# Side-chain changes in a nanobody against a DUF1289 domain-containing protein

The target was a DUF1289 domain-containing protein from unclassified Gammaproteobacteria.

Target sequence: MSVLSPCISVCLHDPATDYCYGCGRTRAEIQTWKSPQTDQEWKTKNLEEIKARLSGFQHEAFERSYAYKKKHGVSPIKELKLKGEYK

Starting nanobody, numbered sequentially along the chain: QVQLQESGGGLVQAGGSLRLSCAASGGFFFLLTLAWFRQAPGKAREFAAGIGWFFGRTDYEDSVKGRFTISRDNAKNTMYLQMNSLKPEDTAVYYCAATYYLKYDGEWHEEDFKYWGKGTQVTVSS

Predicted starting complex, target first:
Amino acid sequence: MSVLSPCISVCLHDPATDYCYGCGRTRAEIQTWKSPQTDQEWKTKNLEEIKARLSGFQHEAFERSYAYKKKHGVSPIKELKLKGEYK
Amino acid sequence: QVQLQESGGGLVQAGGSLRLSCAASGGFFFLLTLAWFRQAPGKAREFAAGIGWFFGRTDYEDSVKGRFTISRDNAKNTMYLQMNSLKPEDTAVYYCAATYYLKYDGEWHEEDFKYWGKGTQVTVSS
């Protein structure tokens, strides 16, 4: 079973670390996730790494958004963007 | 659609405390930027306190700093305002407000907030 992408549609990166404020991945890690050659063990390890980069409300927002995405197929932010409710 | 309902207002003597609650339903509470605005009699509604999710910041209007504490409980879809050392000048209708707008500069404009409660009266007597 493939590991679900941790993207939660925030699309903003900390300029000092390159970590996405939503999912914690760097731009390079995002490209690695997109490669069909990337194995599921690497993806599972990366998921643990990115959770450690998030704190406070960002960590909670990721956990809730990822659980929602597993159940519904889209992140909450993506759903709001599709409805025109997110700025 | 997000719906908001305030509670916890009332009459209190100067120096006393109140805790306001704002219960939310609908939408994704954990992604909301939340604020309390207040309107004193005969005055425009003004920002009192705000709390974001994106950077986890809290901000306060200068006259309430150190006396008011905003917080949120995402498990209960509820925002709170703990108001201590209350003064007669704090007398106002208090409104909870919410938006999905990610504003992380220092200004909290009423027009950025899409969702509003009906307000709860706080009266501080001398």

Every structure and every effect on binding described here was computed rather than measured.

## Phe28Met + Leu102Phe

Phe28Met + Leu102Phe lowered the binder's predicted affinity. In CDR1, Phe28 had rested against target Tyr68, Pro76, Glu79 and Leu80; methionine kept only Pro76 and Leu80. In CDR3, Leu102 had met target Tyr86, whereas phenylalanine merely grazed target Leu12. The starting design remained the reference.

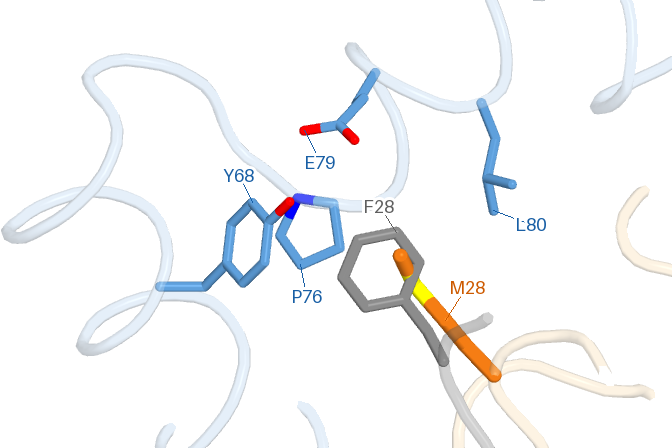
Phe28Met beside target Tyr68, Pro76, Glu79 and Leu80, with the old side chain gray, the new one orange and target residues blue. Only one of the repeated predictions is pictured each time, with dashes for its possible hydrogen bonds; a bond that most other predictions lack is treated as absent in the text.

## Phe28Met

The binder was changed by Phe28Met alone, and modelled binding was impaired. Methionine now reached target Tyr68 and Pro76 but not Glu79 or Leu80. A flexible chain, although hydrophobic, apparently covered this patch less well than a flat ring.

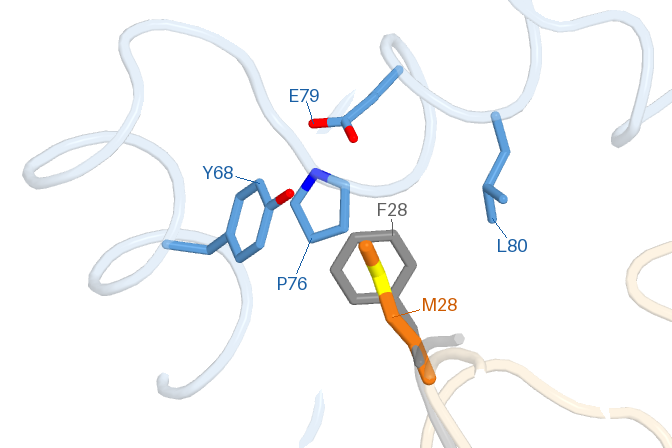
Phe28Met with target Tyr68, Pro76, Glu79 and Leu80.

## Phe54Leu

Once Phe54Leu was introduced in CDR2, the nanobody was predicted to bind more tightly. Leucine gave up target Leu12 but retained Val10, Tyr21 and the backbone hydrogen bond to Gln58. The smaller side chain may have fitted more comfortably, though the contacts alone did not explain the gain. This candidate became the reference.

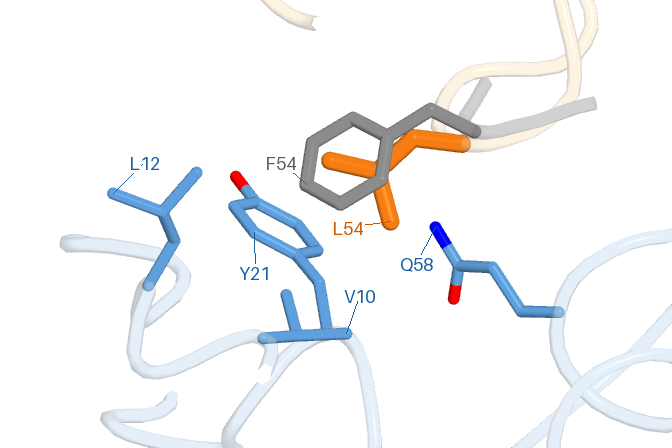
Phe54Leu among target Val10, Leu12, Tyr21 and Gln58.

## Phe30Gln

Phe30Gln was worth a look because it greatly impaired computed binding. In CDR1, Phe30 had lain against Ala61 and Arg64 on a target helix. With glutamine the binder adopted a different pose, where the residue only brushed target Leu12, Tyr86 and Lys87. The ring had probably helped to fix the binder's orientation.

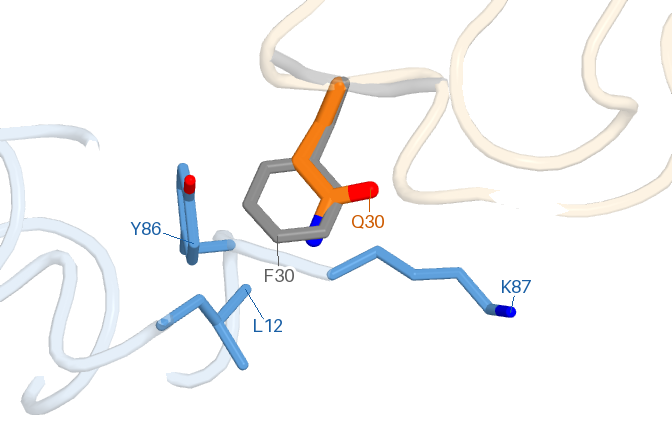
Phe30Gln near target Leu12, Tyr86 and Lys87, with the old binder laid onto the new pose.

## Phe28Thr

Phe28Thr sharply lowered predicted affinity. The reference's ring spanned target Tyr68, Pro76 and Leu80, but threonine scarcely reached Pro76, presumably being too short. Binder Leu102 also lost its contact with target Tyr86.

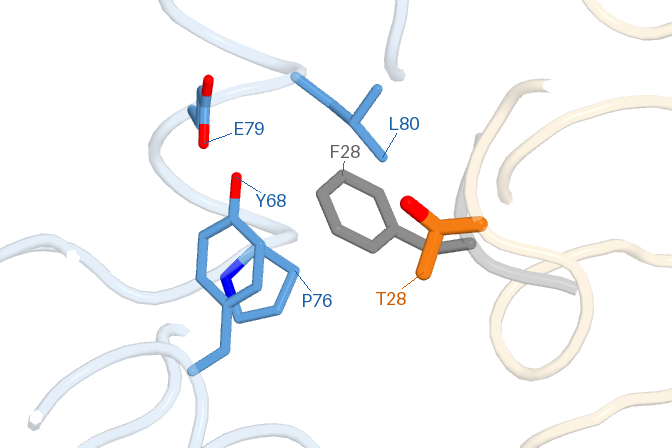
Phe28Thr beside target Tyr68, Pro76, Glu79 and Leu80.

## Tyr115Val

The binder received Tyr115Val, with little net effect on modelled binding. This CDR3 tyrosine had only skimmed target Glu85, and valine made no lasting contact, suggesting a peripheral position. The change was not kept.

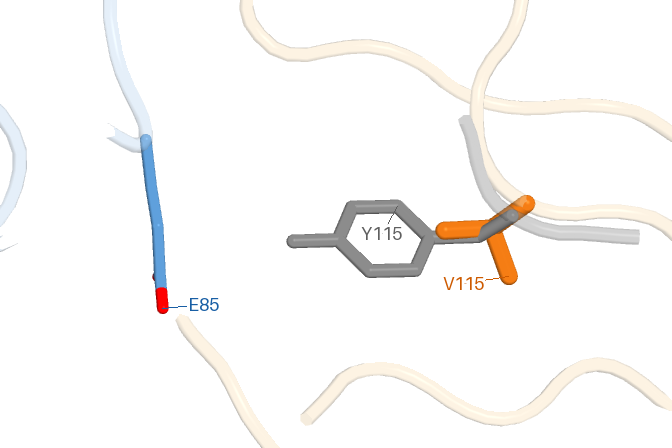
Tyr115Val with target Glu85.

## Phe28Gly + Leu102Phe

With Phe28Gly + Leu102Phe in place, the nanobody became a far weaker predicted binder. Glycine, lacking a side chain, lost target Tyr68, Pro76 and Leu80. Binder residue 102 exchanged target Tyr86 for Leu12 while keeping its backbone hydrogen bond with Lys87. Earlier single changes made the missing ring a likely cause, although the two effects were not separated.

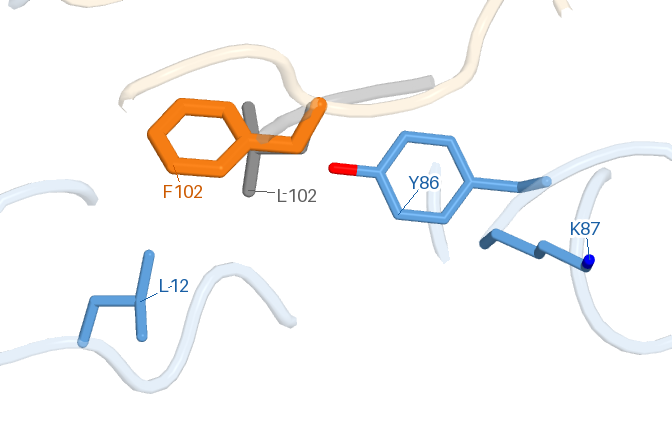
Leu102Phe beside target Leu12, Tyr86 and Lys87.

## Phe28Asn + Tyr100Leu

Phe28Asn + Tyr100Leu merited attention for severely impairing computed binding. Binder Phe28 had covered target Tyr68, Pro76 and Leu80, and Tyr100 in CDR3 had met target Leu80 and Tyr86. Neither replacement stayed in contact, the pose shifted, and binder Leu31 left target Pro76. Removing both rings may have loosened this whole side of the interface.

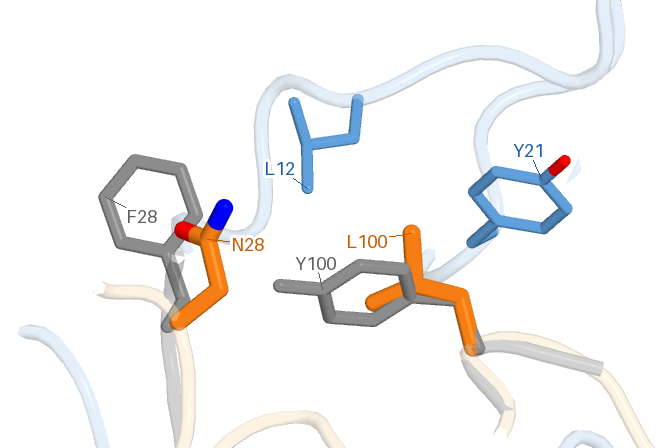
Tyr100Leu and Phe28Asn with target Leu12 and Tyr21, the old binder laid onto the new pose.

## Trp53Ala + Leu54Gly

Trp53Ala + Leu54Gly left predicted affinity about unchanged. These CDR2 side chains had touched target Ala61 and Ile77, and Val10 and Tyr21, respectively. Those contacts vanished, but Gly54 kept the backbone hydrogen bond to target Gln58 and Ala53 formed its own. Among other gains and losses, binder Leu31 reached target Ala61 and binder Tyr101 reached target Val10, perhaps compensating. The pair was not carried forward.

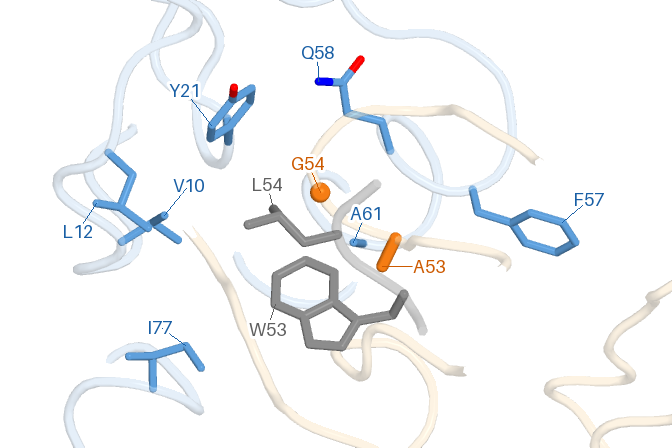
Trp53Ala and Leu54Gly among target Val10, Tyr21, Gln58, Ala61 and Ile77.

## Phe30Trp

The binder was altered by Phe30Trp, and essentially no change in modelled binding followed. Tryptophan preserved the contacts with target Ala61 and Arg64 and added a hydrogen bond to Ser65, while binder Lys114 formed a salt bridge with target Glu85. Such polar bonds may only have repaid the cost of displacing water. Phe30 stayed.

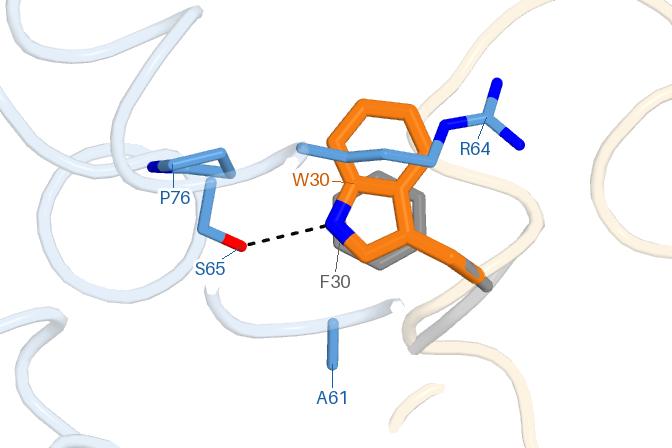
Phe30Trp beside target Ala61, Arg64, Ser65 and Pro76.

## Trp53Thr

Once Trp53Thr was introduced, the nanobody was expected to bind more weakly. Threonine lost target Ala61 and Ile77 and only grazed Phe57. Binder Leu54 also left target Tyr21, and binder Asn74 lost its backbone hydrogen bond to target Arg64. Unlike alanine paired with glycine, threonine gained no bond to target Gln58, which might explain the difference.

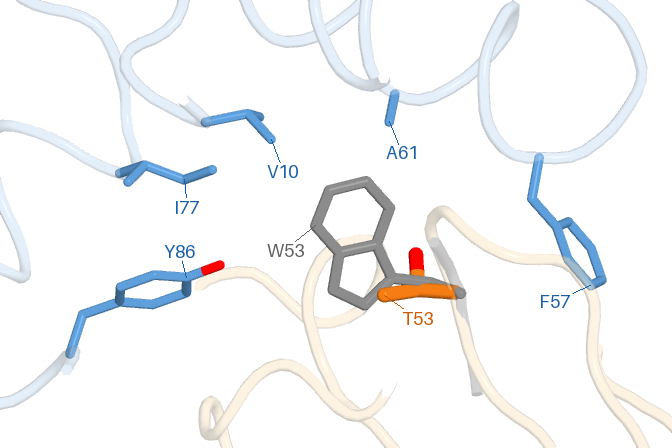
Trp53Thr with target Phe57, Ala61 and Ile77.

## Phe28Ala + Phe30Trp

Phe28Ala + Phe30Trp was instructive because it greatly impaired predicted binding. Binder Trp30 again held target Ala61 and Arg64 and bonded to Ser65, but alanine no longer engaged target Tyr68, Pro76 or Leu80. Since Phe30Trp alone had been neutral, the damage pointed to Phe28Ala.

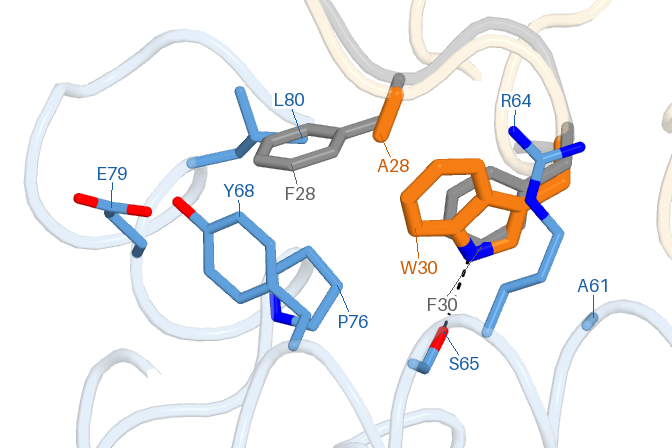
Phe30Trp and Phe28Ala among target Ala61, Arg64, Ser65, Tyr68, Pro76 and Leu80.

## Thr99Val + Tyr115Gly

Thr99Val + Tyr115Gly, both in CDR3, raised computed affinity. Threonine had made no persistent contact, whereas valine lightly touched target Lys87; glycine gave up the tyrosine's faint contact with target Glu85. Binder Tyr100 gained a backbone-to-backbone hydrogen bond with target Lys87, and binder Lys114 settled against that same residue, while binder Leu102 left target Tyr86. The benefit thus seemed indirect, a reseating of the loop attributable to neither change alone. This candidate became the reference.

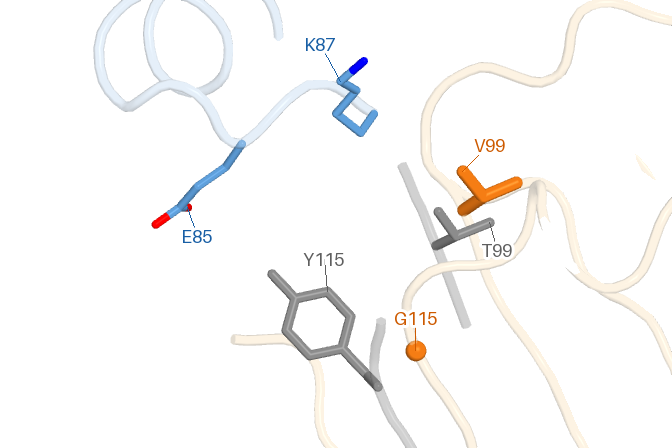
Thr99Val and Tyr115Gly near target Glu85 and Lys87.

## Phe30Tyr

The binder was changed by Phe30Tyr, with no appreciable effect on predicted binding. Tyrosine lay against target Ala61 and Arg64 just as phenylalanine had, suggesting that the ring mattered more than its substituents. The change was not adopted.

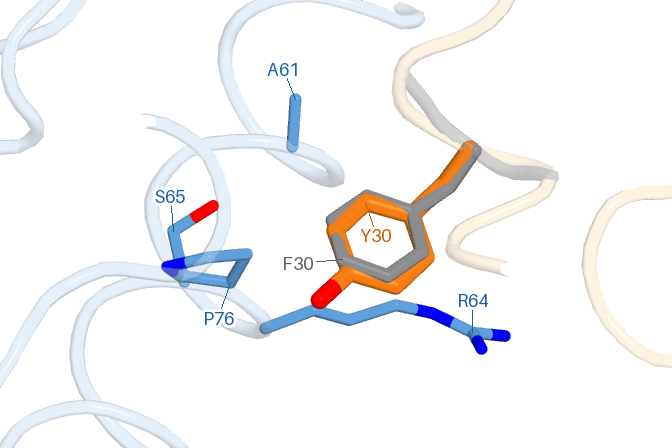
Phe30Tyr beside target Ala61, Arg64, Ser65 and Pro76.

## Tyr100Asp

With Tyr100Asp introduced, the nanobody became a far weaker binder in the model. Tyrosine had pressed against target Leu80 and Tyr86 and bonded to the Lys87 backbone; aspartate only brushed target Glu85 and Tyr86. A short, charged side chain probably suited neither the hydrophobic surface nor the nearby glutamate.

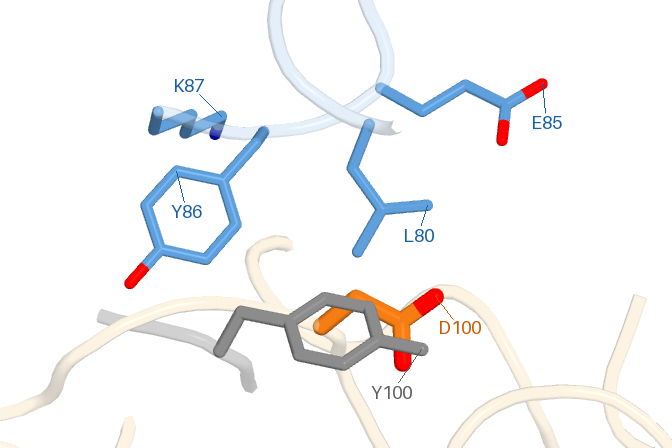
Tyr100Asp among target Leu80, Glu85, Tyr86 and Lys87.

## Trp53Ile + Tyr101Thr

Trp53Ile + Tyr101Thr deserved a look, as it impaired computed binding. Isoleucine met target Phe57 instead of Ala61 and Ile77. In CDR3, residue 101 kept target Tyr86 but traded Leu12 for Lys87. The result resembled that of Trp53Thr, although either change could have contributed.

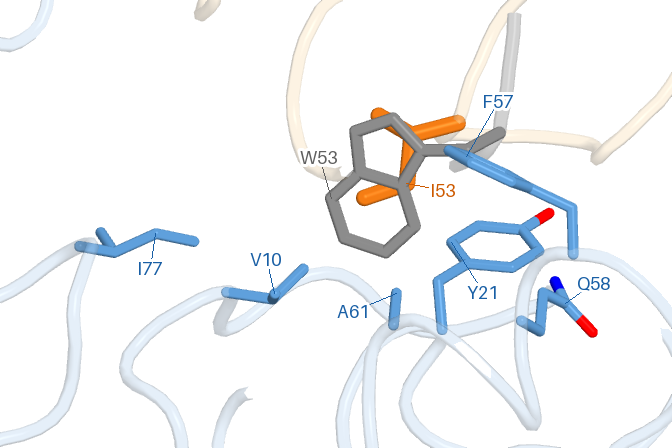
Trp53Ile with target Phe57, Gln58, Ala61 and Ile77.

## Tyr101Glu

Tyr101Glu kept predicted affinity roughly level. Glutamate retained target Tyr86 and lost Leu12, while binder Trp53 gained target Phe57 and binder Leu54 left target Val10. A ring appeared dispensable at this position, but the reference was retained.

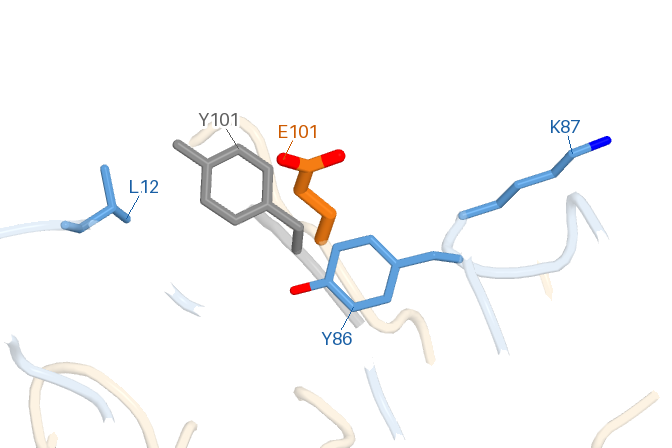
Tyr101Glu beside target Leu12, Tyr86 and Lys87.

## Trp53Phe + Tyr101Asp

The binder received Trp53Phe + Tyr101Asp, and impairment of modelled binding followed. Phenylalanine held target Ala61 but not Ile77, and aspartate met target Lys87 in place of Leu12 and Tyr86. Binder Ile51 and Leu54 lost target Phe57 and Val10, respectively. New contacts from binder Leu102 to target Val10 and Tyr86 apparently did not compensate, and neither change could be singled out.

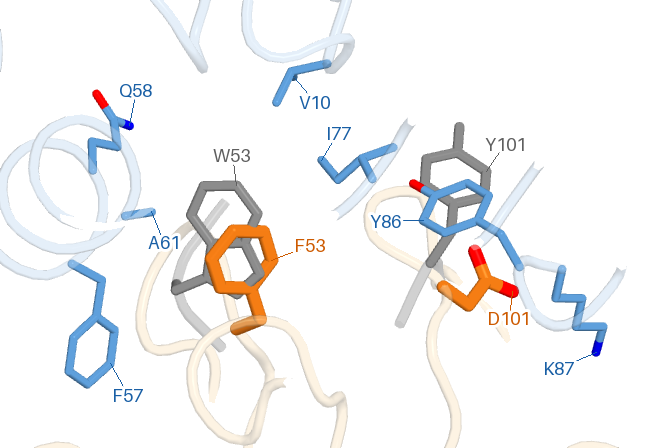
Trp53Phe and Tyr101Asp among target Val10, Phe57, Ala61, Ile77, Tyr86 and Lys87.

## Tyr100Phe

Once Tyr100Phe was introduced, predicted binding was neither appreciably tighter nor weaker. Phenylalanine preserved the contacts with target Leu80 and Tyr86 and the backbone bond with Lys87, while contacts in CDR1 and CDR2 rearranged. The hydroxyl therefore seemed unnecessary. The reference stood.

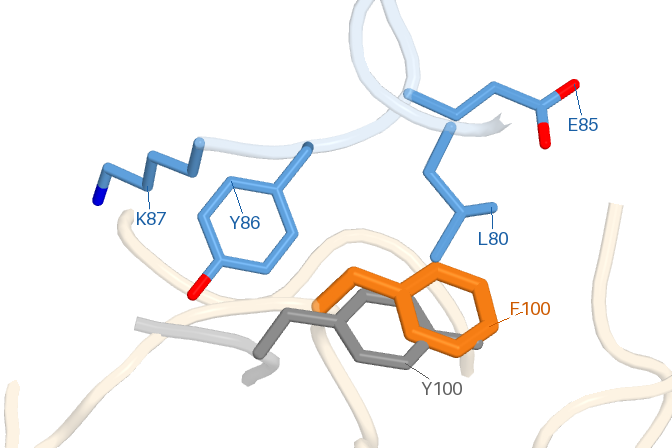
Tyr100Phe with target Leu80, Glu85, Tyr86 and Lys87.

## Phe54Leu + Thr99Val + Tyr115Gly

The best design carried Phe54Leu + Thr99Val + Tyr115Gly. It was predicted to bind far better than the starting nanobody, and its interface was modelled with confidence.

Final sequence: QVQLQESGGGLVQAGGSLRLSCAASGGFFFLLTLAWFRQAPGKAREFAAGIGWLFGRTDYEDSVKGRFTISRDNAKNTMYLQMNSLKPEDTAVYYCAAVYYLKYDGEWHEEDFKGWGKGTQVTVSS

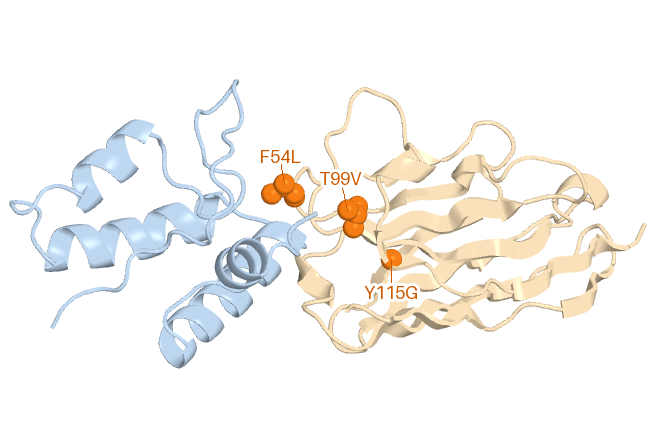
The whole final complex, with the target pale blue, the binder pale orange and side chains that differ from the start as orange spheres.

## What the predictions favored

The predictions favored aromatic rings at three binder positions. Position 28 did best with phenylalanine, spread over target Tyr68, Pro76 and Leu80. Position 30 accepted phenylalanine, tyrosine or tryptophan against target Ala61 and Arg64. Position 100 accepted tyrosine or phenylalanine against target Leu80 and Tyr86.

In CDR2, leucine was preferred to phenylalanine at position 54, beside target Val10 and Tyr21. Binder Trp53, bridging target Ala61 and Ile77, was worth keeping, although alanine served about as well when paired with Gly54. In CDR3, Val99 and Gly115 were favored together, accompanied by a backbone bond from Tyr100 to target Lys87, and binder position 101 tolerated glutamate.

The changes to avoid were those that replaced the binder's rings at 28, 30 or 100 with small or polar side chains. Even methionine at 28 cost predicted affinity, and an extra hydrogen bond from residue 30 did not make up for a lost ring at 28.